Nanobody variants against a Pseudomonas phage tail protein

The target is a phage tail protein from Pseudomonas, possibly one domain of it, and the binder is a nanobody. The structures and the binding outcomes below are all computed; no laboratory measurement of affinity supports them.

Target sequence: MNFPVYAKVGENFQQVGGDCPSGYILMVGARPEDDRAAEYVAMADGTWAIDPMIAYRAAVEIETAWRSAELLVVADQLLRIEDGDPAALSGNDRQWRDYRIQLRAWAEGADHFPDAAYRPVRPVAA
Starting nanobody sequence: DVQLQESGGGLVQAGGSLRLSCAASGSISRFNLLGWWRQAPGKEREFVARISKRGLTTLADSVKGRFTISIDSAENTLALQMNRLKPEDTAVYYCFAERSEQYWGQGTQVTVSS

Folding the sequences together gives this model.
Amino acid sequence: MNFPVYAKVGENFQQVGGDCPSGYILMVGARPEDDRAAEYVAMADGTWAIDPMIAYRAAVEIETAWRSAELLVVADQLLRIEDGDPAALSGNDRQWRDYRIQLRAWAEGADHFPDAAYRPVRPVAA
Amino acid sequence: DVQLQESGGGLVQAGGSLRLSCAASGSISRFNLLGWWRQAPGKEREFVARISKRGLTTLADSVKGRFTISIDSAENTLALQMNRLKPEDTAVYYCFAERSEQYWGQGTQVTVSS
Repeated sequence: MNFPVYAKVGENFQQVGGDCPSGYILMVGARPEDDRAAEYVAMADGTWAIDPMIAYRAAVEIETAWRSAELLVVADQLLRIEDGDPAALSGNDRQWRDYRIQLRAWAEGADHFPDAAYRPVRPVAA
Repeated sequence: DVQLQESGGGLVQAGGSLRLSCAASGSISRFNLLGWWRQAPGKEREFVARISKRGLTTLADSVKGRFTISIDSAENTLALQMNRLKPEDTAVYYCFAERSEQYWGQGTQVTVSS
């Protein structure tokens, strides 16, 4: 039915089934199955908990990657606007350049970074 | 059932590079964790690198700065780029995937000569 789960306290890896390895403990259950799987560590009481330091690093990596992708969008937009391309997204040159400045500032040390709810927002039509 | 198949292993001189690939029989995007482990003769299997569904990468201290883990969704593969290889990196390298269940590949040999 359910295989035993073993882990070493403070670590993310889980062994499902078999005999308990040296230095491992029997867990109450498996690590939660979600997209934060890499952020859990085994606790001494046999439960899994999100490690705040790992969670912070994950959020920084996610926001950094998002920012990098958005900077490519801005570069393309500024060229399309210069070309008069009807496929350009809403917003004028100044607005897209201001967005780029906000994206460059969206990094560790910025207010609310790396909280995705506070991401810079793309221009809307003027 | 999931099948994982490693490729890209071989013999390389110290300081060289290799790129390992792991092909999956089903969609690789369904897994919450993907990774690489290795085992040298007479030693326990050790963690090398993992990547989460959200893109969080974690590398063992011994390979940090030298190895890079990535996912190619279009090719449905997991990759390990190994640079500045050392004789200590000699091992069988295993692909690992996890959701509810854990899946391991059969391994690919990497040998780094001095």

Residues are numbered sequentially along each chain as shown, so the nanobody numbers follow no antibody scheme.

The site on the target combined two loop stretches, Asn12 to Val16 and Arg31 to Arg36, with the helical residues Ala37 to Glu39 and a second helix running from Ile54 to Ile62. It was a mixed surface: small alanines and an exposed Phe13 sat among acids and arginines. In the starting model, the nanobody's CDR1 residue Leu33 lay against Ala37 and Ala38. From CDR2, Arg54 formed a salt bridge with Glu39. From CDR3, Glu98 formed one with Arg31, while Phe96 and the framework residues Trp37 and Trp104 covered Phe13. Each mutant below was built on the running best and compared with it.

1. The E98Y mutant replaced an acid in CDR3 with a larger, uncharged aromatic residue. In this variant, the predicted bond with the target was far weaker than in the running best, so the starting design stayed in place. Glu98 had hydrogen-bonded to the target's Gln14 and formed a salt bridge with its Arg31. The model gave no reliable placement for Tyr98. The likely reason is charge: tyrosine cannot replace an acid opposite an arginine.

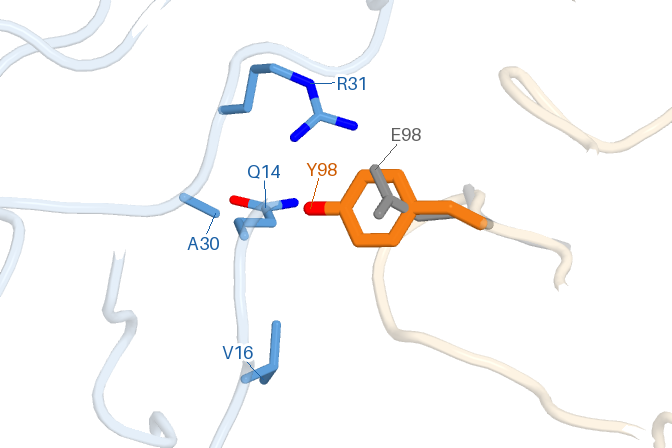
Close-up of E98Y laid onto the earlier design's pose, with the old side chain in gray, the new one in orange and target residues Gln14, Val16, Ala30 and Arg31 in blue. The close-ups each come from a single predicted structure, whose polar contacts are dashed; a bond that most other predictions lack is treated as absent in the text.

2. The L56A/Q102N mutant shortened one side chain in CDR2 and another in CDR3. When it was modeled, the complex with the target was predicted to be stabilized, and both swaps were carried forward. Leu56 had touched the target's Ala38 and Ala58; Ala56 kept only Ala58. Asn102 kept the side-chain hydrogen bond to the backbone of Gln14 but gave up Gln102's contact with Val16. Nearby, the nanobody's Thr57 gained a hydrogen bond to Glu61. Smaller side chains may have let the surfaces settle together better, though this pairing cannot show which swap mattered.

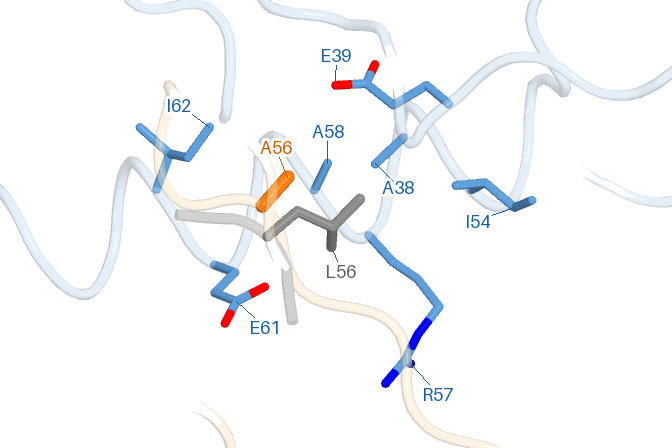
Close-up of L56A, with target residues Ala38, Glu39, Ile54, Arg57, Ala58, Glu61 and Ile62.

3. The F96Y mutant added a single hydroxyl group to an aromatic ring in CDR3. So, F96Y versus the running best: the variant was predicted to bind weaker, and Phe96 was kept. Both rings lay against the target's Phe13. Elsewhere, Asn102 gained a hydrogen bond to the backbone of Val16, but Arg54 lost its contact with Arg36 and Ser100 lost a backbone hydrogen bond to Glu33. The added polarity may have suited a ring-on-ring contact poorly.

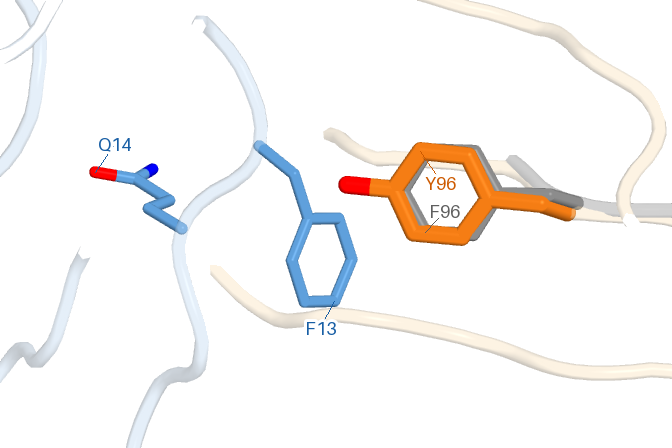
Close-up of F96Y, with target residues Phe13 and Gln14.

4. The N32L/R54F mutant placed an aliphatic side chain in CDR1 and an aromatic one in CDR2. For predicted binding to the target, the pair was very harmful, and neither swap was kept. Asn32 had rested on the target's Glu33. Arg54 had touched Asp35, Arg36 and Ile62 and formed a salt bridge with Glu39, although it also sat near the like-charged Arg36. Neither new side chain was placed with confidence. Losing the positive charge opposite Glu39 is a plausible cause, but the swaps were not separated.

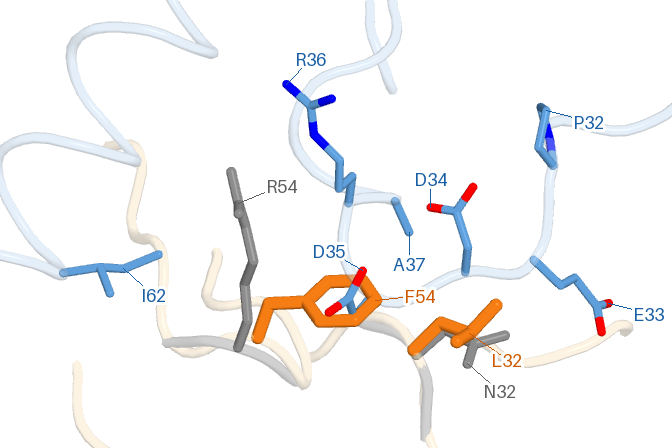
Close-up of N32L and R54F laid onto the earlier design's pose, with target residues Pro32, Glu33, Asp34, Asp35, Arg36, Ala37 and Ile62.

5. The R50F/K53R mutant changed two basic positions in CDR2, one to an aromatic residue and the other to a different base. In this variant, the predicted bond with the target was far weaker than in the running best, so Arg50 and Lys53 remained. Arg50 had hydrogen-bonded to the target's Asn12 and lain against Ala38, whereas Lys53 had only grazed Asp35. The mutant had no dependable pose. Phenylalanine cannot make the hydrogen bond to Asn12, which may explain much of the loss, but K53R was never tested alone.

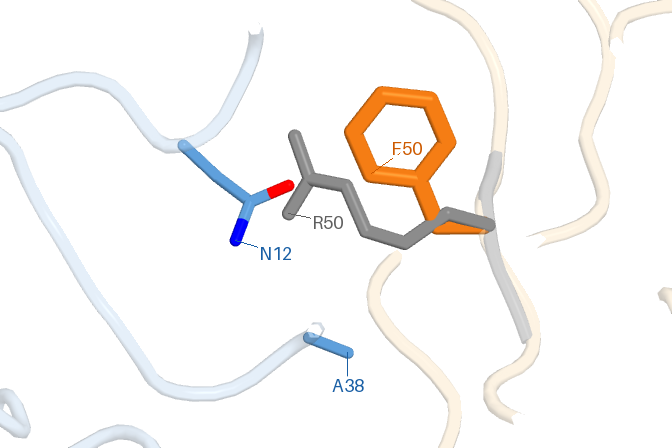
Close-up of R50F laid onto the earlier design's pose, with target residues Asn12 and Ala38.

6. The N32V/E101S mutant put a small aliphatic residue in CDR1 and exchanged an acid for a small polar residue in CDR3. When it was modeled, the complex was predicted to be stabilized, and both swaps entered the running best. Asn32 had touched the target's Glu33; Val32 touched Glu33 and also Ala37. Glu101 had made no lasting contact, and Ser101 made only a marginal one with Val16. An apolar side chain beside Ala37 is a reasonable explanation, but the share owed to each swap is unknown.

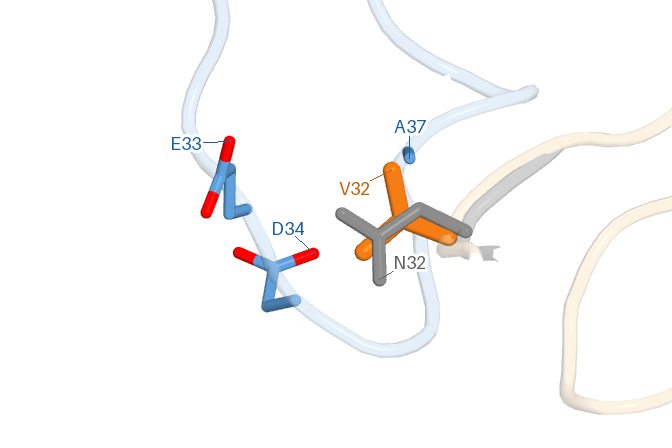
Close-up of N32V, with target residues Glu33, Asp34 and Ala37.

7. The N102Q mutant restored the starting residue at this CDR3 position, one methylene longer than asparagine. So, N102Q versus the running best: the variant was predicted to bind weaker, and Asn102 stayed. The asparagine side chain had hydrogen-bonded to the backbone of both Gln14 and Val16 on the target; the glutamine kept only the bond to Gln14. Glu98 also lost its packing against Gln14, while Ser52 gained a hydrogen bond to the backbone of Asp35. The shorter amide probably fits this loop better.

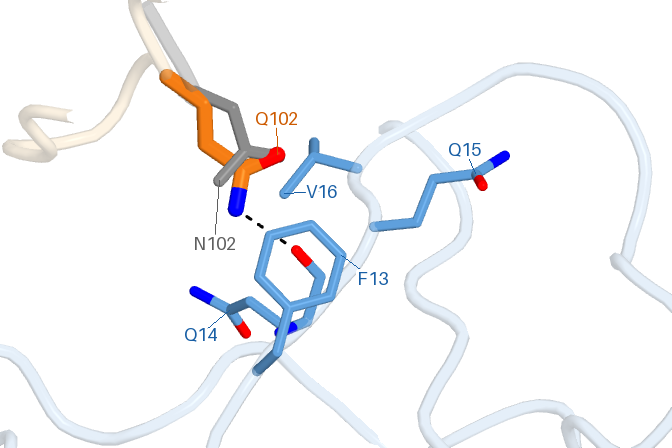
Close-up of N102Q, with target residues Phe13, Gln14, Gln15 and Val16.

8. The T58N mutant exchanged a small hydroxyl side chain near the end of CDR2 for an amide. For predicted binding to the target, it was beneficial, and Asn58 joined the running best. Thr58 had made no steady contact, and Asn58 only brushed the target's Ala38 and Ile54. Ser52 of the nanobody gained a hydrogen bond to the backbone of Asp35. These modest changes do not fully explain the improvement.

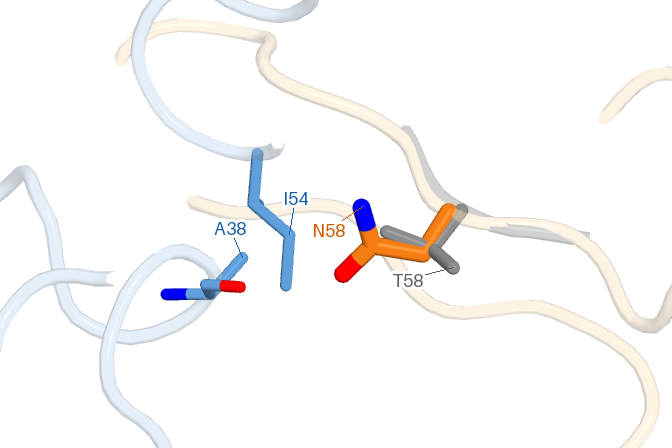
Close-up of T58N, with target residues Ala38 and Ile54.

9. The L33W mutant put a bulky aromatic residue in CDR1. In this variant, the predicted bond with the target was far weaker than in the running best, and Leu33 was retained. Leu33 had packed against the target's Ala37 and Ala38, while Trp33 could not be placed confidently. Tryptophan is also apolar, so size is the likelier problem.

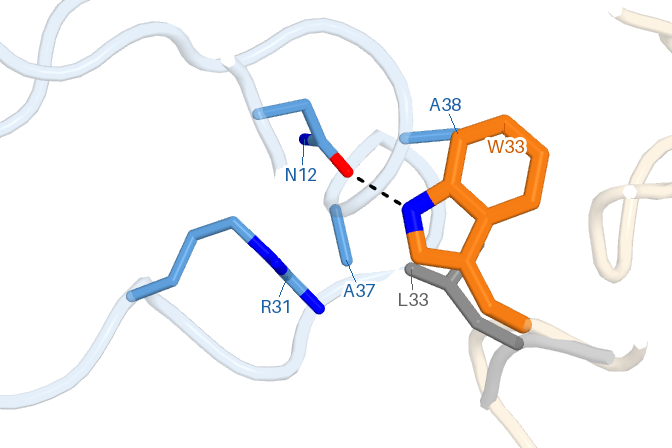
Close-up of L33W, with target residues Asn12, Arg31, Ala37 and Ala38.

10. The R50K mutant kept the positive charge in CDR2 but changed the group carrying it. When it was modeled, the complex was predicted to be destabilized, so Arg50 stayed. Lys50 still hydrogen-bonded to the target's Asn12 and touched Ala38, but no longer packed against Asn12. Ser52 lost its hydrogen bond to the backbone of Asp35, while Asn102 regained one to the backbone of Val16. Charge alone was apparently not enough; arginine's broader head group may cover Asn12 better.

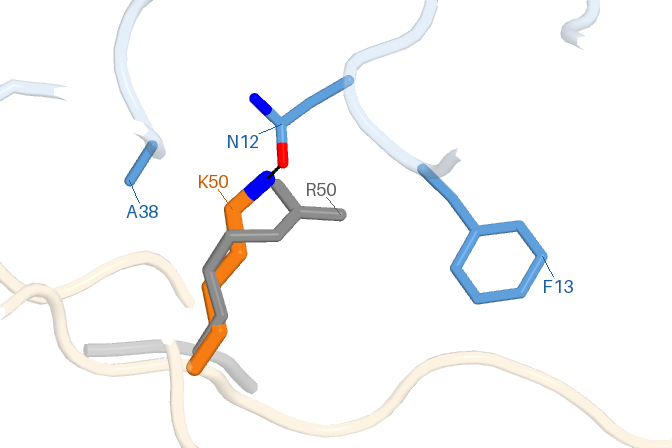
Close-up of R50K, with target residues Asn12, Phe13 and Ala38.

11. The T57I/F96R mutant made a CDR2 residue apolar and a CDR3 aromatic residue basic. So, T57I/F96R versus the running best: the variant was predicted to bind far weaker, and both swaps were dropped. Thr57 had used its backbone and side chain to hydrogen-bond to the target's Glu61; Ile57 barely reached it. Arg96 still touched Phe13 and gained a hydrogen bond to the backbone of Gln14, but Glu98 and Asn102 lost their hydrogen bonds to Gln14. Isoleucine's lack of a hydrogen-bonding group probably contributed, though the two effects cannot be separated.

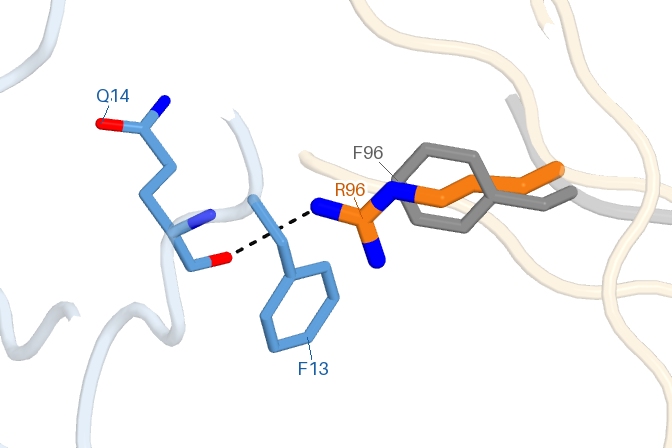
Close-up of F96R, with target residues Phe13 and Gln14.

12. The L33R mutant replaced the same CDR1 leucine with a long, charged side chain. For predicted binding to the target, it was very harmful, and Leu33 stayed. The leucine's contacts with the target's Ala37 and Ala38 had no counterpart, since Arg33 had no trustworthy pose. A large, charged group is probably a poor match for two small apolar residues.

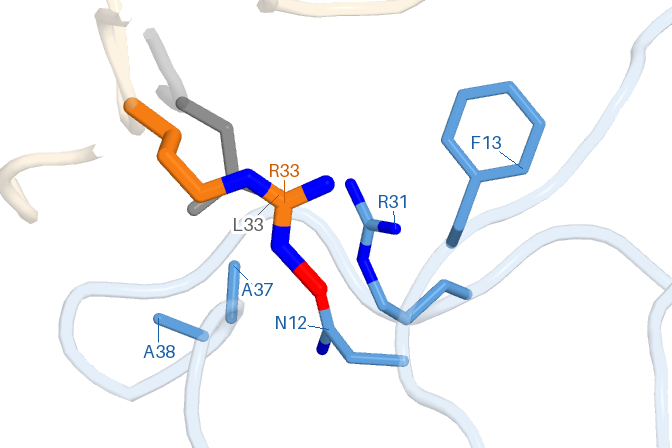
Close-up of L33R, with target residues Asn12, Phe13, Arg31, Ala37 and Ala38.

13. The N102S mutant trimmed the CDR3 amide to a small hydroxyl side chain. In this variant, the predicted bond with the target was weaker than in the running best, so Asn102 was kept. Asn102 had hydrogen-bonded to the backbone of the target's Gln14, and Ser102 made no steady contact. Serine is probably too short to replace the amide.

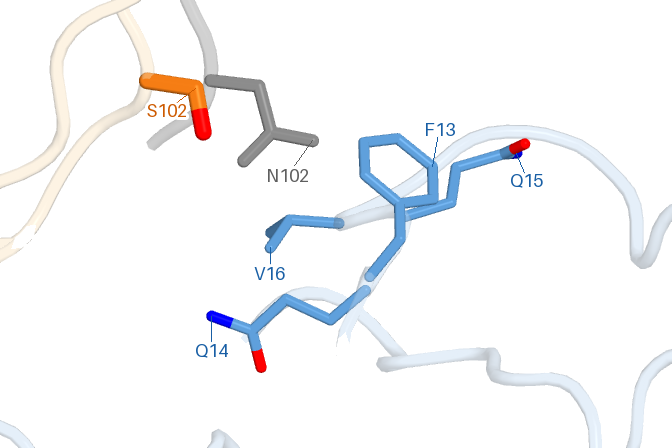
Close-up of N102S, with target residues Phe13, Gln14, Gln15 and Val16.

14. The N102P mutant put a rigid, apolar residue at the same place. When it was modeled, the complex was predicted to be strongly destabilized, and the swap was rejected. Pro102 touched the target's Phe13 but lost the hydrogen bond to Gln14. Phe96 came away from Phe13, and Ser100 lost its hydrogen bonds to Glu33, although Ser101 gained contact with Val16. Proline has no side-chain hydrogen-bonding group, and its rigidity may have disturbed the rest of the loop.

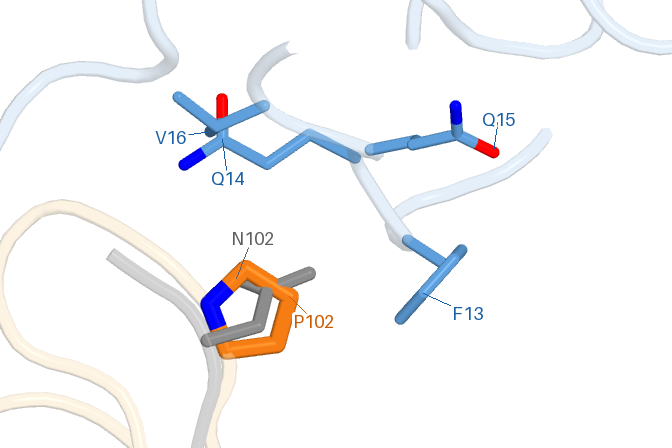
Close-up of N102P, with target residues Phe13, Gln14, Gln15 and Val16.

15. The E98H/S100Y mutant brought two ring-bearing side chains into CDR3. So, E98H/S100Y versus the running best: the variant was predicted to bind far weaker, and neither swap was kept. Glu98 had bonded to the target's Gln14 and Arg31, and Ser100 had hydrogen-bonded to Glu33. Neither replacement had a confident pose. Loss of the negative charge facing Arg31 is a likely contributor, but S100Y may have added to the damage.

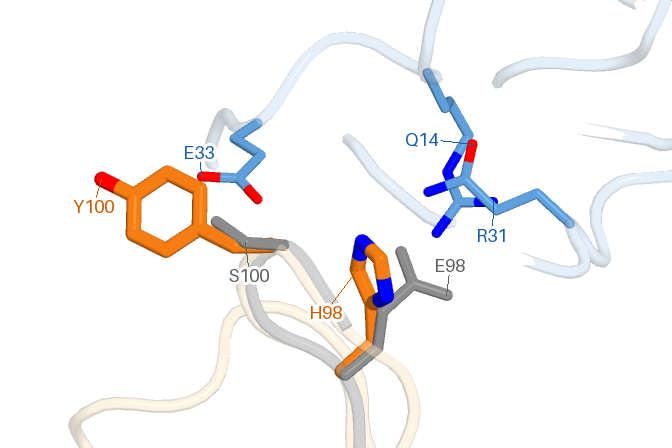
Close-up of E98H and S100Y laid onto the earlier design's pose, with target residues Gln14, Arg31 and Glu33.

16. The S100E mutant exchanged a small hydroxyl side chain in CDR3 for an acid. For predicted binding to the target, it was harmful, and Ser100 remained. Glu100 kept the backbone hydrogen bond to the target's Glu33 but lost the one made by the serine side chain. New hydrogen bonds from Arg50 to the backbone of Ala38 and from Asn102 to the backbone of Val16 did not compensate. Repulsion between the two acids is the probable reason.

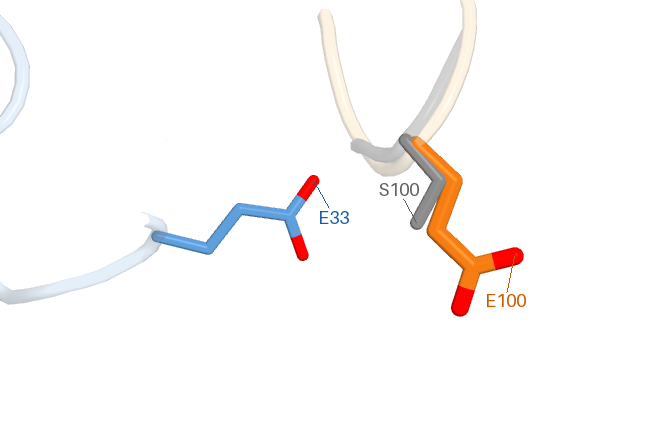
Close-up of S100E, with target residue Glu33.

The overall best was therefore the T58N mutant, which also carried N32V, L56A, E101S and Q102N. It was predicted to bind far better than the starting design, and its modeled interface was confident.

Final nanobody sequence: DVQLQESGGGLVQAGGSLRLSCAASGSISRFVLLGWWRQAPGKEREFVARISKRGATNLADSVKGRFTISIDSAENTLALQMNRLKPEDTAVYYCFAERSSNYWGQGTQVTVSS

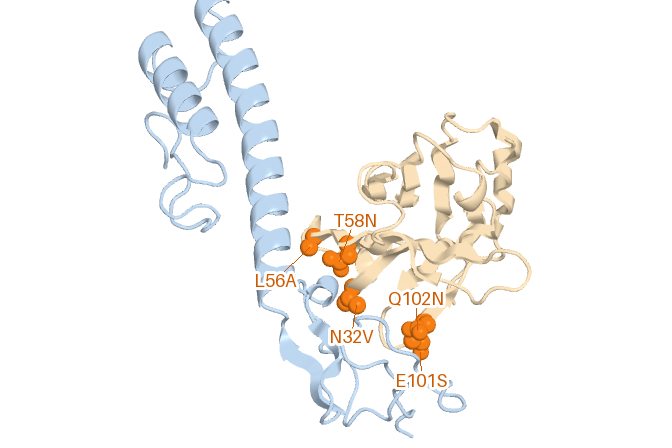
The whole final complex, with the target in pale blue, the nanobody in pale orange and the side chains that differ from the start as orange spheres.

What this target wants from a binder, as far as the predictions go, is close matching of small and charged features. At position 33, they favor leucine against Ala37 and Ala38; a bulky aromatic or a long charged residue should be avoided. Valine at position 32 and alanine at position 56 belonged to improved designs, but each arrived with another swap, so their separate value is unproven. Asn58 helped on its own, for reasons the contacts leave unclear.

In CDR2, arginine at position 50 is favored over lysine for meeting Asn12, and phenylalanine also fared badly there, though alongside K53R. Arg54 and Thr57 appear worth keeping for their bonds to Glu39 and Glu61, with the caution that both were changed only in pairs.

In CDR3, position 98 favors an acid facing Arg31. Tyrosine failed there alone, and histidine failed in a pair. Position 96 favors phenylalanine against Phe13: even an added hydroxyl was unfavorable, and arginine was part of a failed pair. Position 100 favors a small hydroxyl side chain beside Glu33, where another acid should be avoided. Position 102 favors asparagine, whose amide reaches the backbone of Gln14; glutamine, serine and proline were all predicted to be worse.